Mutating an antibody Fv against an ArsR-type protein

The antibody covers a mixed surface on its target, an HTH ArsR-type domain-containing protein: helices bearing hydrophobic and acidic side chains, strands rich in charged residues, and the adjoining loops. All structures and binding effects here are computed, not measured, and may be mistaken.

Target: MQIDLLQANARAASALLKSLANPDRLLLLCQLVGGERTVTELENLTAIHQPTLSQQLGVLRNEGLVDTRRDGKWMYYRVAREEVLILLDALHGIYCKTAPGPGPAA

Starting Fv: VH: EVQLVQSGAEVKKPGESLKISCKGSGYKTFHQNIAWVRQMPGKGLEWMGMISRWNGETRYSPSFQGQVTISADKSITTAYLQWSSLKASDTAMYYCARYLILSDRYKMYWGQGTLVTVSS VL: DIVMTQTPLSSPVTLGQPASISCRSSQSLLYENGYNDLSWLQQRPGQPPRLLIYKASTRASGVPDRFSGSGAGTDFTLKISRVEAEDVGVYYCMQIYAPPFTFGGGTKVEIK

Numbering is sequential along each chain. Antibody residues are labelled heavy or light, and unlabelled residues belong to the target. Each step is compared with the baseline, the best design so far.

Step 1 puts heavy Lys107Arg and light Ala98Leu on the antibody: predicted binding falls. Heavy Lys107 forms a salt bridge with Glu82, whereas arginine finds no lasting contact. The light-chain leucine only grazes Glu36 and Arg69. The lost bridge is the likelier cause, suggesting that equal charge does not guarantee equal fit.

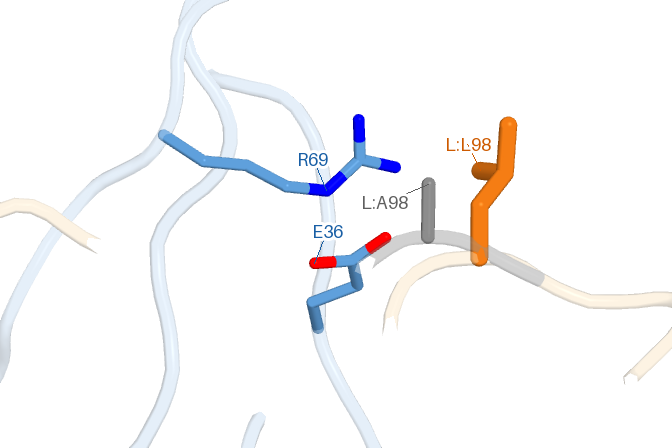
Light Ala98Leu is shown by Glu36 and Arg69, with the old side chain gray, the new one orange and target residues blue. The close-ups each come from a single predicted structure, whose polar contacts are dashed; the text goes by what most predictions agree on, which may be fewer bonds.

In step 2, the heavy Arg59Glu and Asp104Asn variant should bind as well as the baseline. Both mutations remove like-charge pairings, with Arg37 and Glu83 respectively, and the asparagine hydrogen-bonds to Glu83. However, hydrogen bonds to the Glu36 and Ala80 backbones disappear, so gains and losses may cancel. The baseline stays.

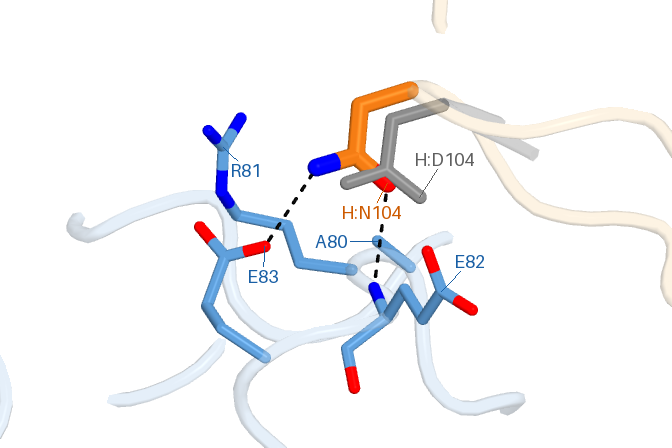
Heavy Asp104Asn is shown with Ala80, Arg81, Glu82 and Glu83.

With heavy Trp54Ile and Leu102Trp in step 3, predicted association is strongly disfavored. In the baseline, heavy Trp54 hydrogen-bonds to the Cys30 backbone and lies against Val33, Leu88, Asp89 and His92, while heavy Leu102 fits against Val79 through Glu82 and Leu85. The variant cannot be placed reliably, so either shrinking one side chain or enlarging the other could be responsible.

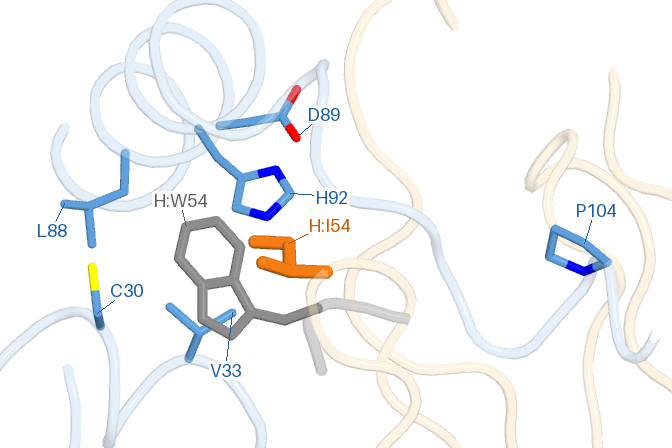
Heavy Trp54Ile is shown with Cys30, Val33, Leu88, Asp89 and His92.

Step 4 tries heavy Glu57Asp and light Pro99Asn: computed binding is flat. The shorter acid still forms a salt bridge with Arg37, and light position 99 only skims the target either way. Neither mutation is kept.

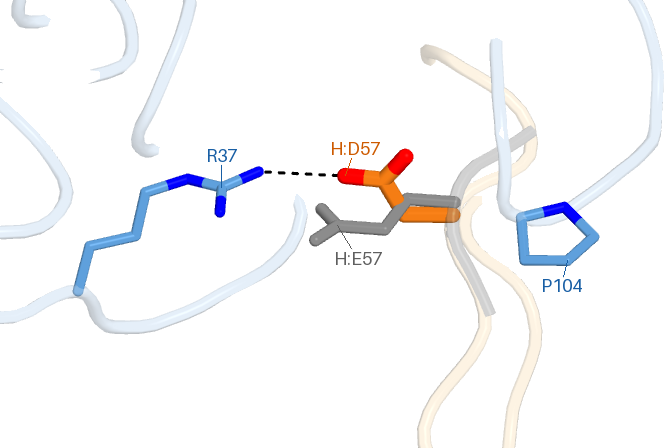
Heavy Glu57Asp is shown with Arg37 and Pro104.

In step 5, the heavy Trp54Tyr and light Asp37Trp variant should bind less tightly. Tyrosine still meets Val33 and Asp89 but gives up the Cys30 hydrogen bond and contact with Leu88 and His92. The light chain loses its salt bridge to Arg78, which neutral tryptophan cannot replace. Both losses may matter.

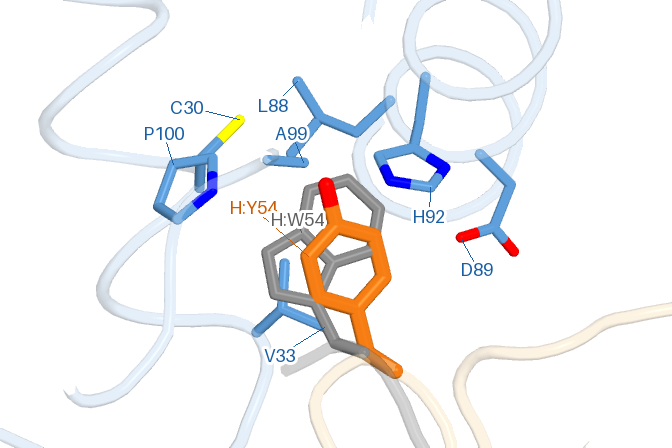
Heavy Trp54Tyr is shown with Cys30, Val33, Leu88, Asp89 and His92.

With heavy His31Tyr and light Glu32Asn in step 6, predicted association is favored over the baseline. Tyrosine keeps histidine's hydrogen bond to Glu82 and loses the one to Asp89, but extends the packing from Leu85 alone to Glu82, Ile86 and Asp89 too. The light-chain asparagine retains the hydrogen bonds to Thr68 while dropping a salt bridge to Arg61. Broader coverage of the helix plausibly explains the gain, though neither mutation is tested alone. Both enter the baseline.

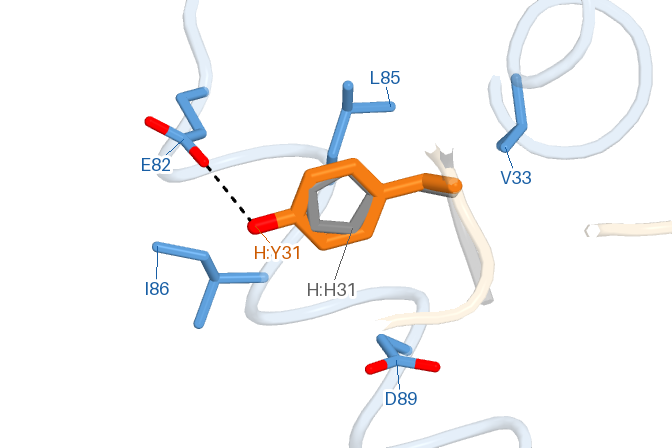
Heavy His31Tyr is shown with Glu82, Leu85, Ile86 and Asp89.

Step 7 makes heavy Trp54Phe and Leu102Ile: modelled binding drops. Phenylalanine has no ring NH to donate to the Cys30 backbone, and it keeps only Val33 and His92 as partners. Isoleucine exchanges contact with Leu85 for Ala80, which looks like the milder change.

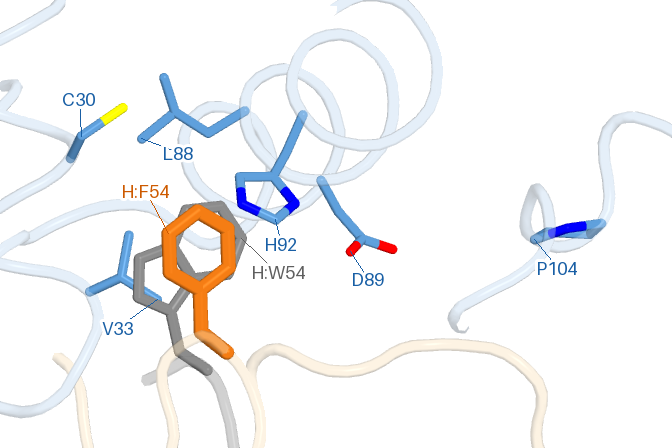
Heavy Trp54Phe is shown with Cys30, Val33, Leu88, Asp89 and His92.

In step 8, the heavy Phe30His and Ser103Arg variant should bind more tightly. Phenylalanine hardly reaches Asp89, whereas histidine rests against it and hydrogen-bonds through both backbone and side chain. Arginine turns serine's hydrogen bond to Asp67 into a salt bridge, reaches the Gly64 backbone and preserves the backbone pairing with Ala80. Each gives a target acid a complementary partner, so either may contribute. Both are carried forward.

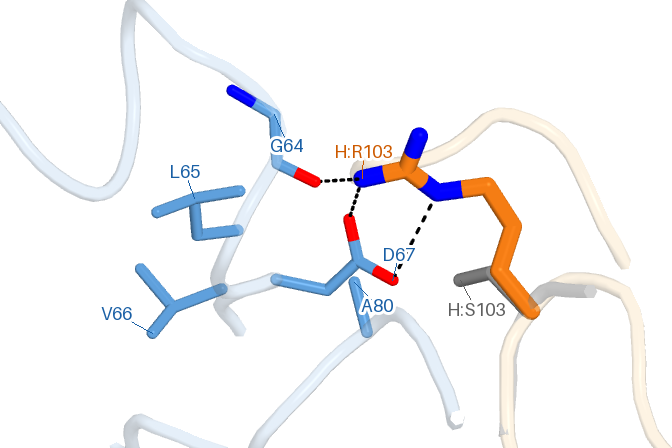
Heavy Ser103Arg is shown with Gly64, Asp67 and Ala80.

With light Tyr31Met and Ala60Asp in step 9, computed association is disfavored. Light Tyr31 hydrogen-bonds to Glu36 and lies across Asp67, Thr68, Arg69 and Arg78, while methionine touches just the two arginines. Light position 60 makes no lasting contact in either form. The bridge from heavy Lys107 to Glu82 also disappears, leaving the cause uncertain.

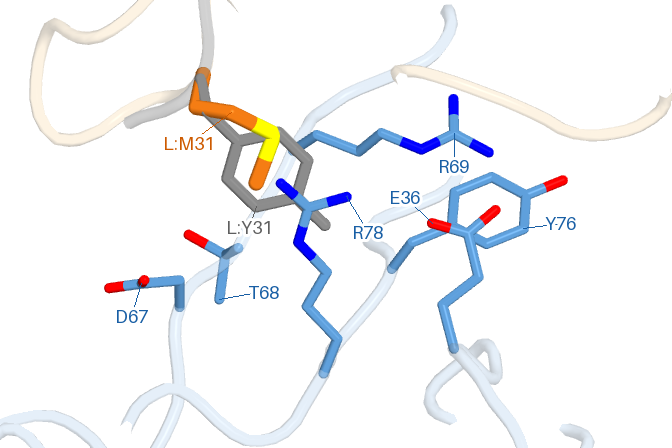
Light Tyr31Met is shown with Glu36, Asp67, Thr68, Arg69 and Arg78.

Step 10 introduces heavy His30Asn and light Asn33Ser: predicted binding holds level. The new residues keep their hydrogen bonds, to Asp89 and Asp67 respectively, but lose packing there, while light Tyr35 comes against Asp67. Hydrogen bonding seems to matter more than bulk at these positions. The baseline is unchanged.

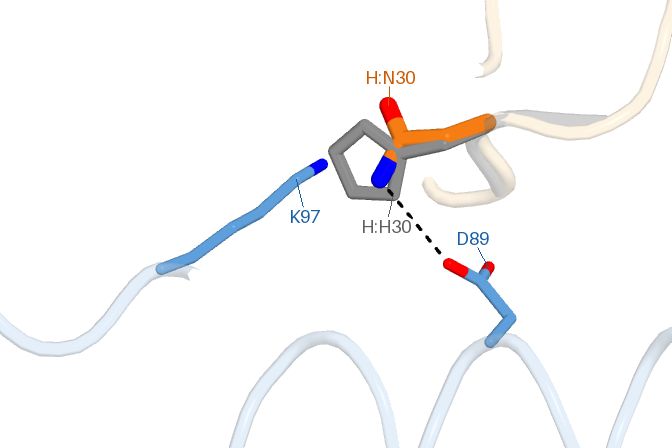
Heavy His30Asn is shown with Asp89 and Lys97.

In step 11, the heavy Trp54Tyr and light Tyr31Arg variant is expected to bind less tightly. The heavy-chain tyrosine again misses Cys30 and Leu88. The light-chain arginine forms a salt bridge with Asp67, but heavy Arg103 loses its own, and the new positive charge sits near Arg69 and Arg78. Repulsion may add to the cost of removing tryptophan.

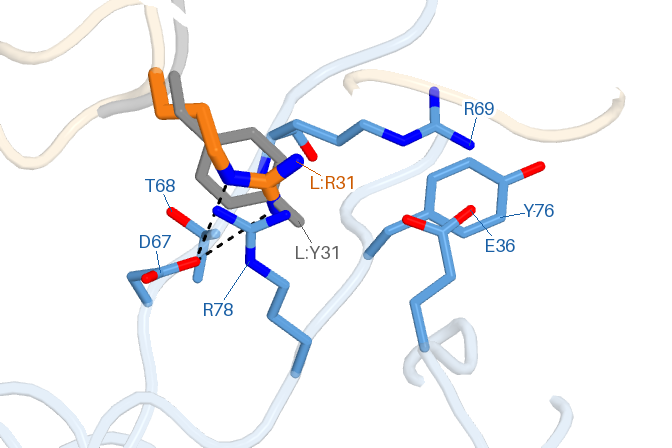
Light Tyr31Arg is shown with Asp67, Arg69 and Arg78.

With heavy Ser52Gln and Leu100His in step 12, modelled association is heavily disfavored. The original serine just brushes Gly34, and the leucine rests on Glu82. Crowding by the new side chains is conceivable, but no dependable bound structure emerges, so contacts cannot explain the drop.

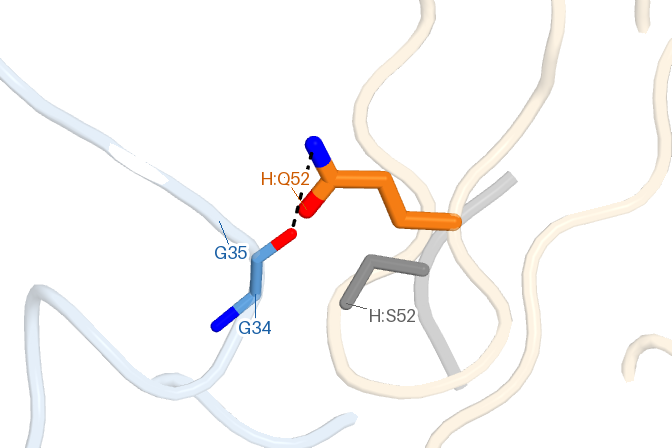
Heavy Ser52Gln is shown with Gly34 and Gly35.

Step 13 combines heavy Leu102Ile and light Tyr31Ile: predicted binding is about the same. The heavy-chain isoleucine again trades Leu85 for Ala80, and its tolerance here points to heavy Trp54Phe as the likelier liability in step 7. The light-chain isoleucine touches only Asp67, but light Tyr35 gains packing on Asp67 and light Tyr97 a backbone hydrogen bond to Arg78, perhaps compensating. Neither mutation is kept.

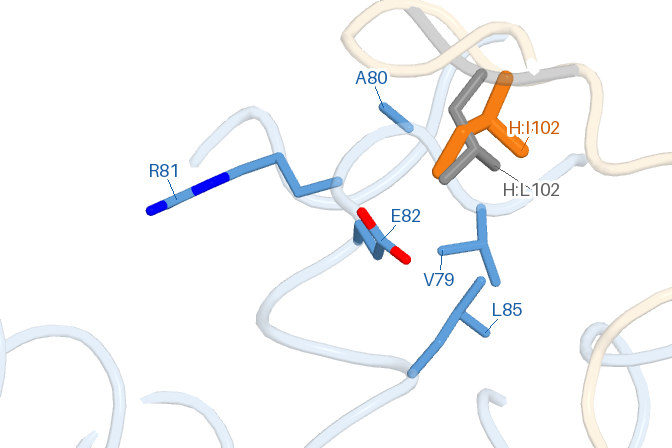
Heavy Leu102Ile is shown with Val79, Ala80, Arg81, Glu82 and Leu85.

In step 14, the heavy Asp104Phe and light Tyr31Thr variant should bind more weakly. Phenylalanine gains contact with Arg81, but neighboring heavy Arg103 loses its backbone pairing with Ala80. Threonine sheds the tyrosine's contacts and merely grazes Arg78. Since isoleucine gives up most of them too without a net cost, the disturbed heavy-chain loop may share the blame.

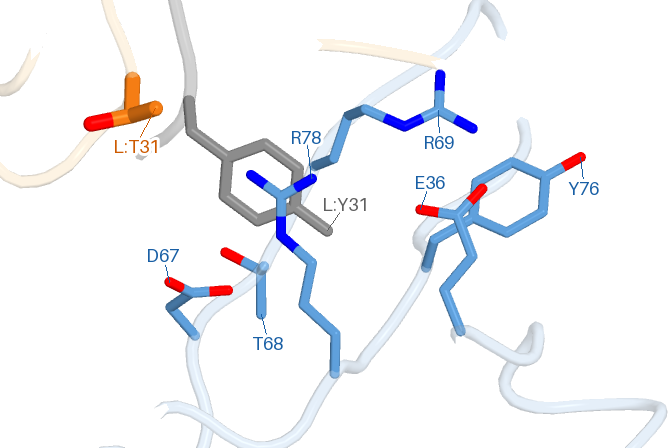
Light Tyr31Thr is shown with Glu36, Asp67, Thr68, Arg69 and Arg78.

With heavy Leu102Tyr and light Asp37Tyr in step 15, association is predicted to be less favorable. The heavy-chain tyrosine loses Val79, and the light-chain one replaces the Arg78 salt bridge with simple packing. Heavy Leu100 and Lys107 also let go of Glu82, suggesting that the added bulk unsettles their loop.

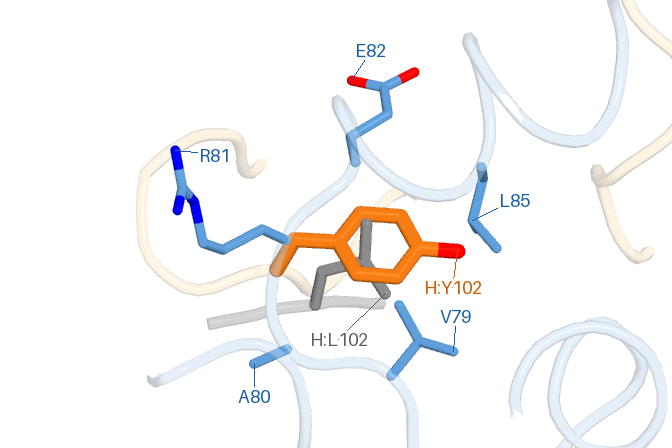
Heavy Leu102Tyr is shown with Val79, Ala80, Arg81, Glu82 and Leu85.

Step 16 brings heavy Arg59Gln and Leu100Phe: computed binding goes down. Glutamine loses the hydrogen bond to the Glu36 backbone, a loss tolerated in step 2. Phenylalanine still lies against Glu82, but heavy Lys107 no longer pairs with that acid, which may be the greater cost.

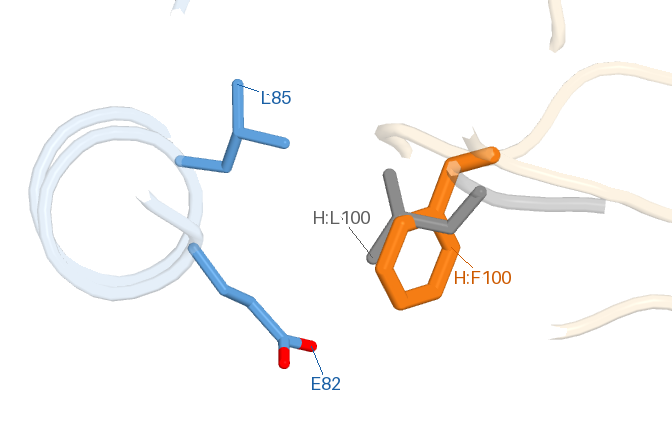
Heavy Leu100Phe is shown with Glu82 and Leu85.

The best design is the baseline from step 8, carrying heavy Phe30His, His31Tyr and Ser103Arg with light Glu32Asn. It is predicted to bind better than the starting Fv, with moderate confidence in the modelled interface.

Final Fv: VH: EVQLVQSGAEVKKPGESLKISCKGSGYKTHYQNIAWVRQMPGKGLEWMGMISRWNGETRYSPSFQGQVTISADKSITTAYLQWSSLKASDTAMYYCARYLILRDRYKMYWGQGTLVTVSS VL: DIVMTQTPLSSPVTLGQPASISCRSSQSLLYNNGYNDLSWLQQRPGQPPRLLIYKASTRASGVPDRFSGSGAGTDFTLKISRVEAEDVGVYYCMQIYAPPFTFGGGTKVEIK

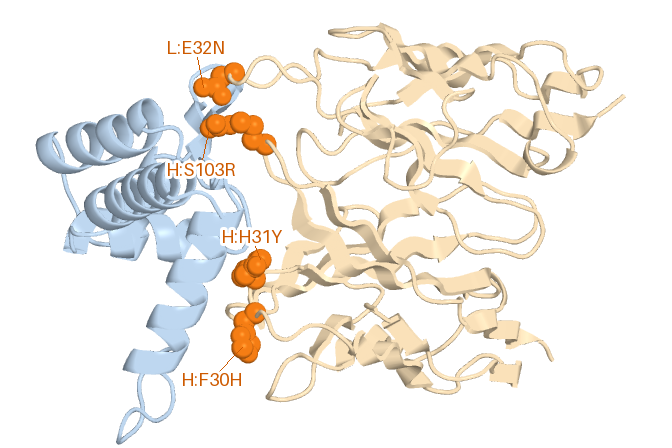
The final complex is shown with the target pale blue, the antibody pale orange and the mutated side chains as orange spheres.

On the target's helices, the predictions favor tryptophan at heavy 54, combining broad packing with a hydrogen bond to Cys30, alongside tyrosine at heavy 31 and a hydrogen-bonding histidine or asparagine at heavy 30 facing Asp89. Around Glu82 they favor leucine at heavy 100, leucine or isoleucine at heavy 102, and lysine at heavy 107. Other target charges are best met by their opposites: arginine at heavy 103 for Asp67, aspartate at light 37 for Arg78, and either acid at heavy 57 for Arg37. Tyrosine at light 31 and asparagine at light 32 suit the strands, with isoleucine tolerated at light 31.

The predictions argue against smaller residues at heavy 54, rings at heavy 100, heavy 102 or light 37, and changes that separate heavy Lys107 from Glu82. Because the mutations come in pairs, each of these preferences remains an inference.